The target is archease, from Archaea.

Target sequence: MSYEYLDHVADVEFKARGHTLKDLFFSAADALNDTIRGEIVILETTEKNLSVVGKNLEELLHNFLEEFLYLLDADNFLVSKITEFEIDEELKTINAKIVGDDAKNYVFTNDVKAITYNEMFVRKEGVGWACQVVLDV

Starting minibinder sequence: SLEAEIAELEEFLRNLRHKVPEREREEAERRAEQVLAFIDEHRGDGVAATLRAFRAFRERHEREFGALRALERGLNHFERRLEAAA

In silico complex, binder last:
Amino acid sequence: MSYEYLDHVADVEFKARGHTLKDLFFSAADALNDTIRGEIVILETTEKNLSVVGKNLEELLHNFLEEFLYLLDADNFLVSKITEFEIDEELKTINAKIVGDDAKNYVFTNDVKAITYNEMFVRKEGVGWACQVVLDV
Amino acid sequence: SLEAEIAELEEFLRNLRHKVPEREREEAERRAEQVLAFIDEHRGDGVAATLRAFRAFRERHEREFGALRALERGLNHFERRLEAAA
Repeated sequence: MSYEYLDHVADVEFKARGHTLKDLFFSAADALNDTIRGEIVILETTEKNLSVVGKNLEELLHNFLEEFLYLLDADNFLVSKITEFEIDEELKTINAKIVGDDAKNYVFTNDVKAITYNEMFVRKEGVGWACQVVLDV
Repeated sequence: SLEAEIAELEEFLRNLRHKVPEREREEAERRAEQVLAFIDEHRGDGVAATLRAFRAFRERHEREFGALRALERGLNHFERRLEAAA
């Protein structure tokens, strides 16, 4: 007599807004990082550069958010905040500086497994911007 | 540069065993060795040739690599960097 539990997918969805494209991407990054670490205060002992490209704004947002997951996996880097941010809407590029600390110094319970394209959009809304993202947690 | 991206991937792969649950460690090491072998086989190729070969390599091993989420994220990151450079 036996049984086993199988993995199953849980999702977190957020919608973010910003007056500028920069403000939008900051709001989305905050949503992701709050999902990962909640309200834990992260020290700012290390600085890193990010460089991201995409074919369109949705891919650019996806690739930008994926960098935070990659840095956590690869470098145990847990972001505190973005200190410099340049986005080029025409070229679909981002160059940014971020600060944070070694994740070993913290305990947190959420794990974001992927940034999905499911129901994702980036579009102008009124005088600003909006996006929607589904995270696989 | 391609050399820099390769070095980053190699370091990620060498540390992959520490990024997975203990029960997955042996498989992670085997898969990392497969990717390291791919890197060695294609060292010296241009960006476009490496990207084409890497995509074919990943497709060939889709189920094996897909079973290890941390590995897949590292491979996706490398592929995106090659796409940007191509």

All structures, and all judgements of whether a substitution strengthens, weakens or maintains binding, are computed rather than measured.

## Variant 1: R69W

Engineered into the starting design, R69W leaves predicted binding about the same. Neither arginine nor a bulky aromatic at this position in binder helix 4 yields a reliably placed complex, so there are no contacts to compare. The starting design is retained.

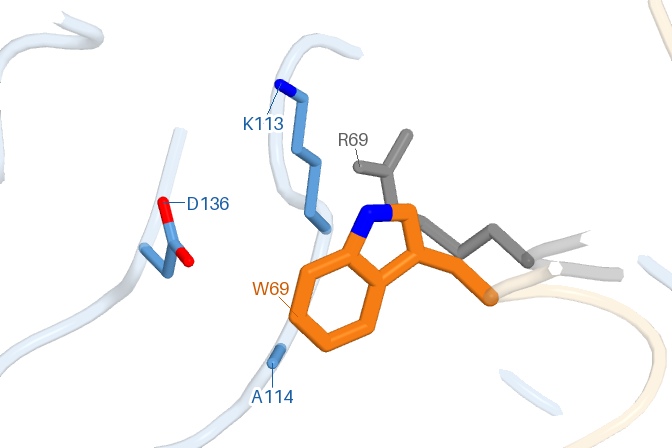
R69W with target K113, A114 and D136, showing the old side chain in gray, the new in orange and target residues in blue. The close-ups each come from a single predicted structure, whose polar contacts are dashed; the text counts only contacts that most of the models share.

## Variant 2: R80Q and A84W

With R80Q and A84W, interaction with the target is predicted to be favoured. The binder now adopts a defined position, in which helix 4 sets Q80 against target V52 and N63, and W84 against target S51, V52, V53, T93 and N95. Tryptophan plausibly buries surface beyond alanine's reach, although the two contributions cannot be separated here. Both substitutions are carried forward.

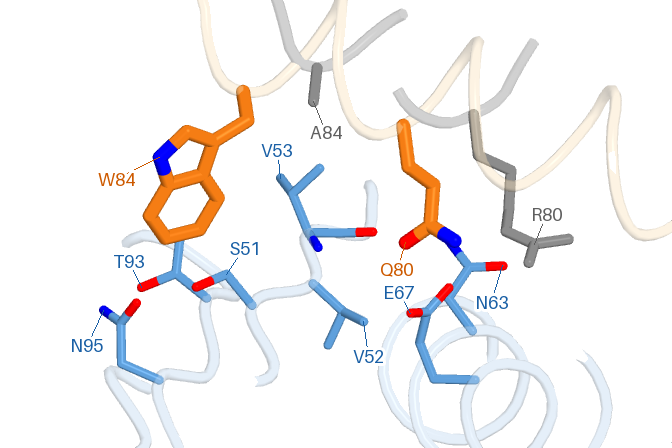
R80Q and A84W with target S51, V52, V53, N63, T93 and N95.

## Variant 3: R23D and W84A

Together, R23D and W84A severely compromise predicted affinity. Binder R23, in helix 2, has no persistent target contact, whereas W84 covers the strand surface around target V52. The complex becomes uncertain again, probably through loss of the large side chain, though R23D may contribute.

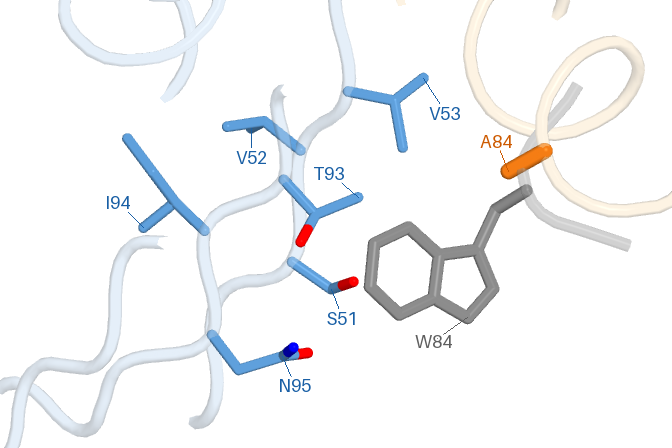
W84A with target S51 to V53 and T93 to N95.

## Variant 4: R73Q

With R73Q on the binder, predicted affinity falls far below that of the best design so far. From helix 4, R73 lies against target E66, L69 and Y70, forms a salt bridge with target D73 and hydrogen bonds to the backbone of target K113. Glutamine is shorter and neutral, which may explain why no dependable binding arrangement remains.

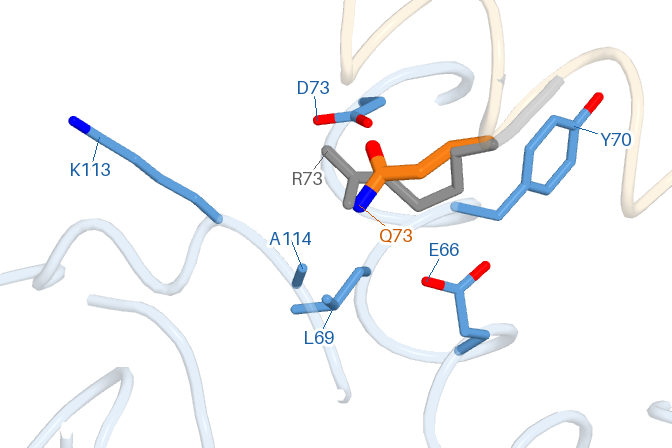
R73Q, overlaid on the earlier design's pose, with target E66, L69, Y70, D73 and K113.

## Variant 5: R81N

Introduced into the best design so far, R81N greatly loosens modelled binding. Binder R81, in helix 4, donates a hydrogen bond to the backbone of target S51, and with asparagine the binder cannot be placed reliably. Reduced reach, lost charge and asparagine's poor helix propensity are all possible causes.

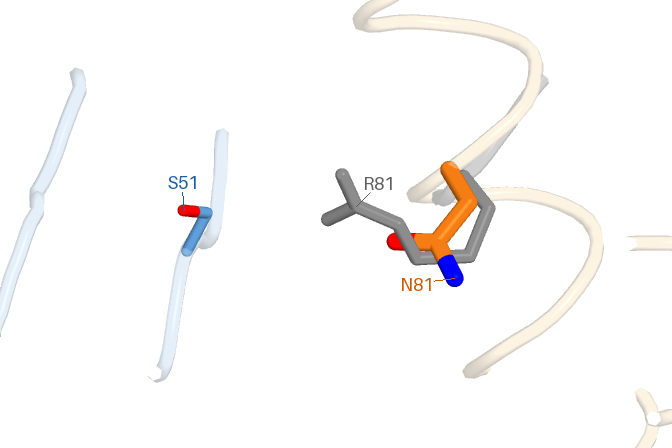
R81N, overlaid on the earlier design's pose, with target S51.

## Variant 6: E8R and E83D

Under E8R and E83D, interaction is expected to be strongly disfavoured. Binder E8, in helix 1, hydrogen bonds to target Y70, while E83, in helix 4, rests on target V53. One substitution reverses a charge and the other shortens a side chain. The resulting complex is too uncertain to show which matters.

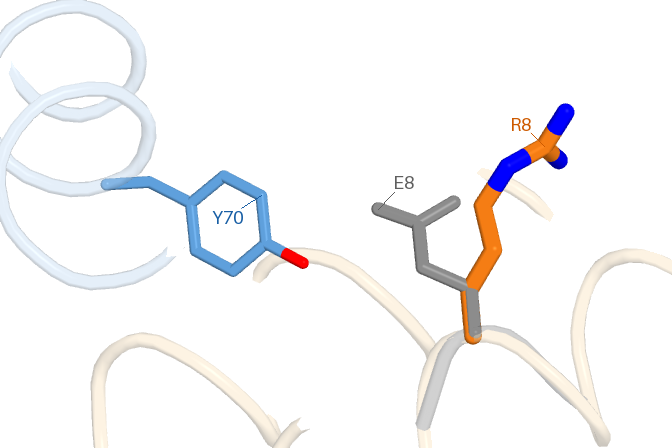
E8R, overlaid on the earlier design's pose, with target Y70.

## Variant 7: A70V

The A70V substitution greatly boosts predicted affinity. Alanine at this helix 4 position only grazes target D73, whereas valine packs against it, and binder N76 gains a hydrogen bond to target E66. The two extra methyl groups probably fill a gap and seat the helix more closely, since even a charged target residue offers surface for packing. V70 is carried forward.

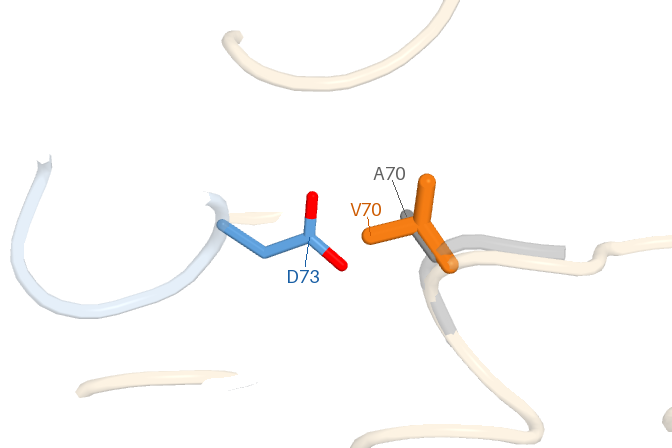
A70V with target D73.

## Variant 8: W84L

With W84L on the binder, computed affinity rises far above that of the best design so far. In that design, tryptophan touches target S51, V52, T93 and N95. Leucine gives up the last two and adds V53. Binder Q80 also reaches target V53, and binder R69 moves from target K113 to A114. A compact aliphatic group appears to fit these valines better than a broad ring does. L84 is kept alongside V70 and Q80.

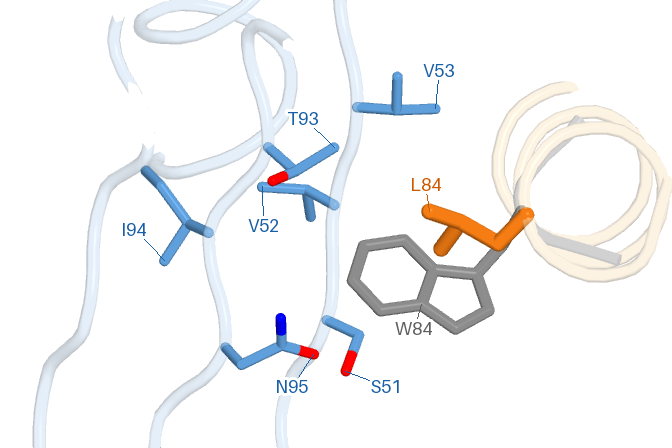
W84L with target S51 to V53 and T93 to N95.

## Variant 9: R73M and Q80R

Built into the best design so far, R73M and Q80R sharply loosen predicted binding. Methionine still lies along the target helix but forfeits the salt bridge to target D73 and the hydrogen bond to the target K113 backbone. Binder R80 gains salt bridges to target E66 and E67 while abandoning V52 and V53, including a backbone hydrogen bond to the latter. The new charge pairs evidently do not compensate, though neither substitution can be blamed alone.

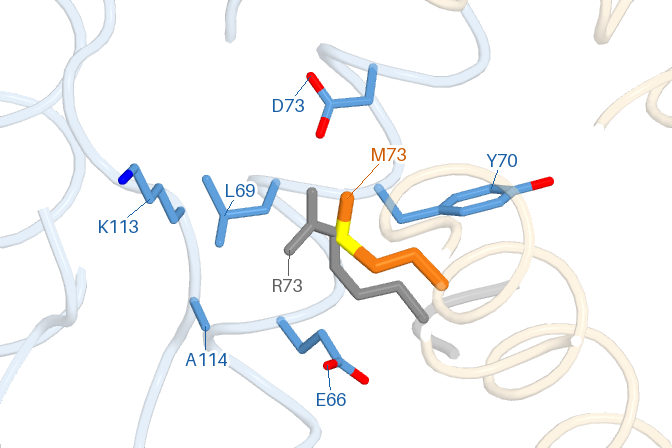
R73M with target E66, L69, Y70, D73 and K113.

## Variant 10: E83H

Under E83H, interaction is predicted to be essentially unaffected. Histidine rests on target V53 just as glutamate does, suggesting that this contact needs no negative charge. The best design so far keeps E83.

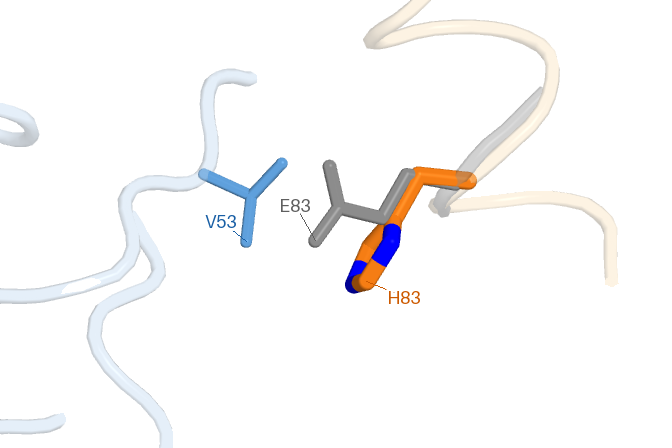
E83H with target V53.

## Variant 11: R23D and L84A

The R23D and L84A pair heavily compromises modelled affinity. Binder position 23 makes no lasting target contact with either side chain. At position 84, leucine spans target S51, V52 and V53, but alanine reaches only V53, and binder N76 also loses its hydrogen bond to target N63. Reduced strand packing is the likelier cause, although R23D again prevents a clean attribution.

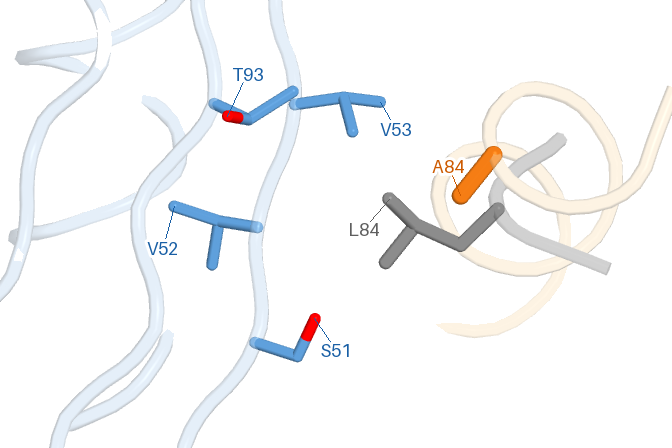
L84A with target S51, V52, V53 and T93.

## Variant 12: R81L and E83L

With R81L and E83L on the binder, predicted affinity decreases relative to the best design so far. L83 maintains the contact with target V53, but L81 cannot replace arginine's hydrogen bond to the target S51 backbone and finds no stable partner. Binder N76 also loses its bond to target N63, and binder Q80 its packing on target V53. The local changes point tentatively to position 81.

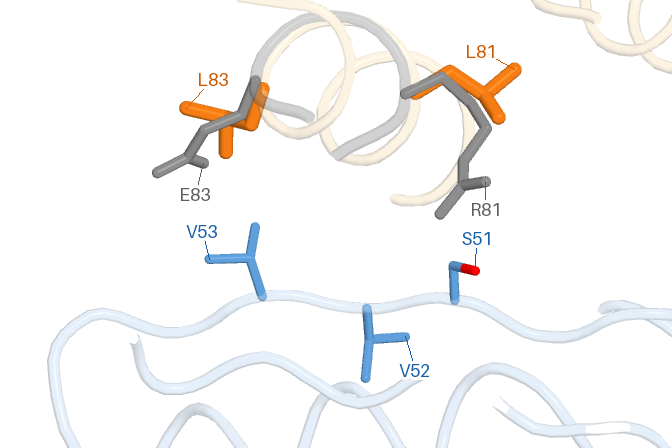
R81L and E83L with target S51, V52 and V53.

## Variant 13: R81K

Engineered into the best design so far, R81K roughly preserves predicted binding. Lysine only brushes target S51, so arginine's backbone hydrogen bond appears dispensable. Given the results with asparagine and leucine, a long, positively charged side chain may be what counts, although the contacts do not show why. R81 is retained.

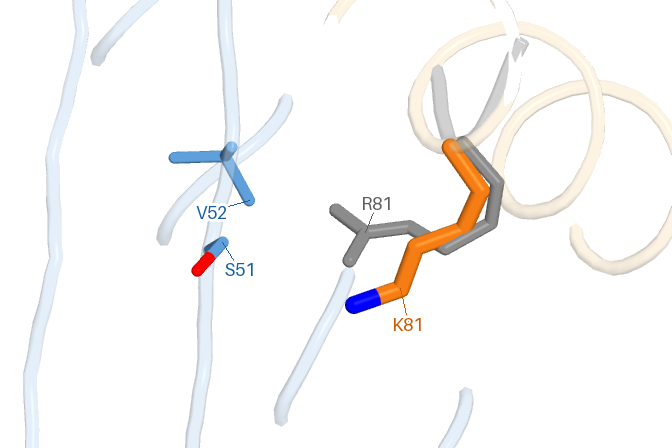
R81K with target S51 and V52.

## Variant 14: V70N

Under V70N, interaction is expected to be disfavoured. Asparagine replaces valine's packing on target D73 with a hydrogen bond, while binder N76 loses its bond to target E66 and binder R69 shifts from target A114 to K113. A polar group must shed water to enter an interface, and the new bond may not repay that cost and the lost fit.

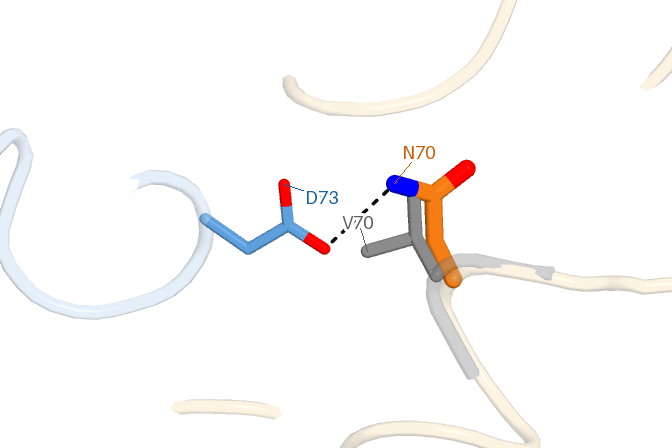
V70N with target D73.

## Variant 15: E83L

The E83L substitution spares predicted affinity. Leucine, like glutamate and histidine, lies against target V53, and with no clear gain it is not adopted. Its neutrality here suggests that R81L is responsible for the decline in variant 12.

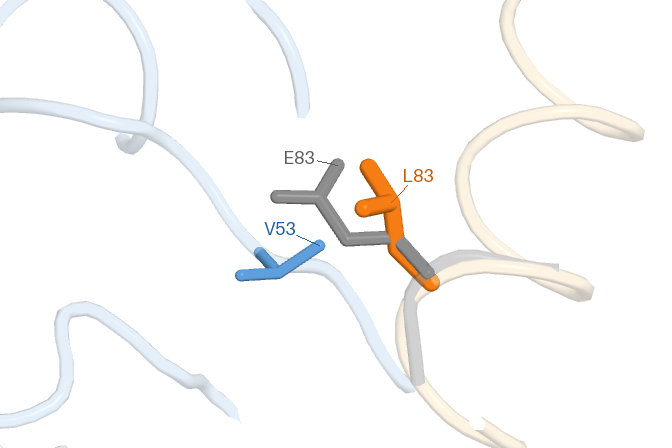
E83L with target V53.

## Variant 16: E8K and R73P

With E8K and R73P on the binder, computed affinity drops far below that of the best design so far. Binder position 8 only skims the target before and after. P73 retains contact with target E66 but loses arginine's links to target L69, D73 and K113. Proline also lacks a backbone amide hydrogen and may distort helix 4, making it the more probable cause. A new salt bridge from binder K19 to target D73 does not rescue the variant.

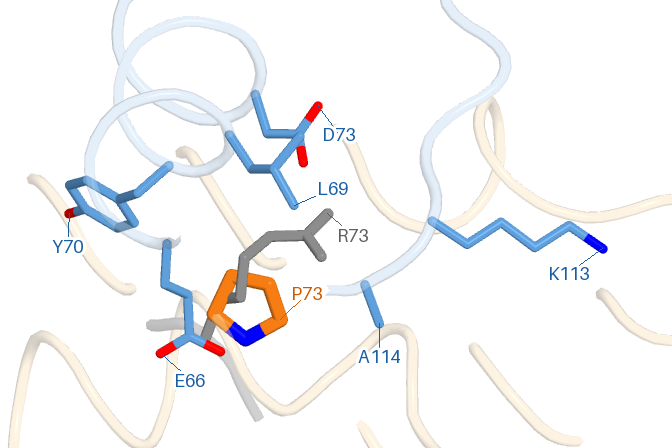
R73P with target E66, L69, Y70, D73 and K113.

## Variant 17: Q80K

Placed in the best design so far, Q80K greatly loosens predicted binding. Glutamine contacts target V52, V53 and N63 and hydrogen bonds to the V53 backbone, whereas lysine keeps only N63. The salt bridge between binder R69 and target D136 also disappears, as does the bond between binder N76 and target N63. This single substitution supports the inference that a neutral amide suits the site better than a long cation.

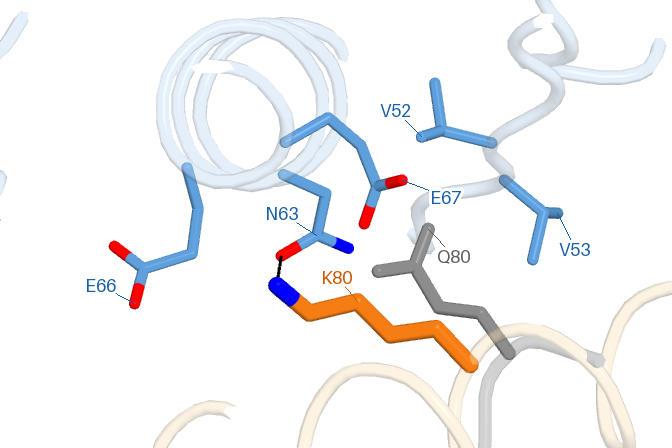
Q80K with target V52, V53, N63, E66 and E67.

## Variant 18: V70G and R73Y

Under V70G and R73Y, interaction is predicted to be strongly disfavoured. Tyrosine lies against target E66, L69, Y70 and D73 and preserves the hydrogen bond to the target K113 backbone, but cannot form a salt bridge. Glycine removes valine's contact with target D73 and may make helix 4 more flexible. Either substitution, or both, could account for the decline.

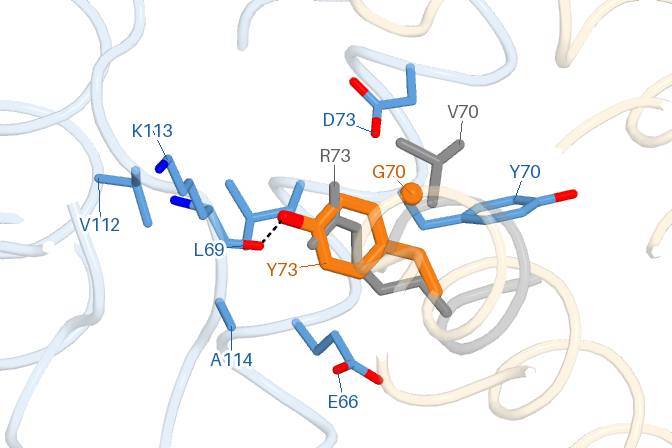
V70G and R73Y with target E66, L69, Y70, D73 and K113.

## The resulting design

The best design overall is variant 8, which differs from the start by A70V, R80Q and A84L. It is predicted to bind far better than the starting design, through a confidently modelled interface.

Final sequence: SLEAEIAELEEFLRNLRHKVPEREREEAERRAEQVLAFIDEHRGDGVAATLRAFRAFRERHEREFGALRVLERGLNHFEQRLELAA

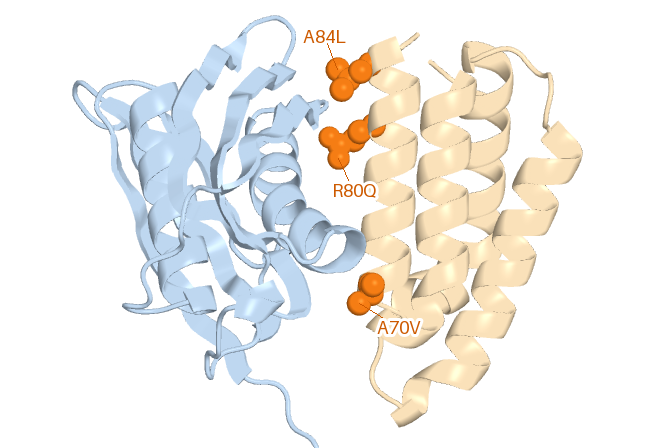
The final complex, with the target pale blue, the binder pale orange and side chains that differ from the start as orange spheres.

The predictions favour a binder whose helix 4 spans the target's helical surface from N63 to A74 and its strand from S51 to V53. At target D73, they favour arginine at binder position 73, combining reach, charge and hydrogen bonding, beside a compact hydrophobic valine at 70. At the strand, they favour glutamine at 80, a medium aliphatic side chain such as leucine at 84, and arginine or lysine at 81. Position 83 accepts glutamate, histidine or leucine. Binder F12 and H77 against target Y70, K19 at target D73, R69 at target D136, and N76 at target N63 and E66 complete the interface, though their preferences are untested in this design.

The same predictions argue against an uncharged residue at binder position 73, a long cation at 80, asparagine at 70, and asparagine or leucine at 81. Glycine at 70 and alanine at 84 are also suspect, on evidence from paired substitutions only. In these models, a new salt bridge or hydrogen bond is a poor trade when it displaces close packing that is already in place.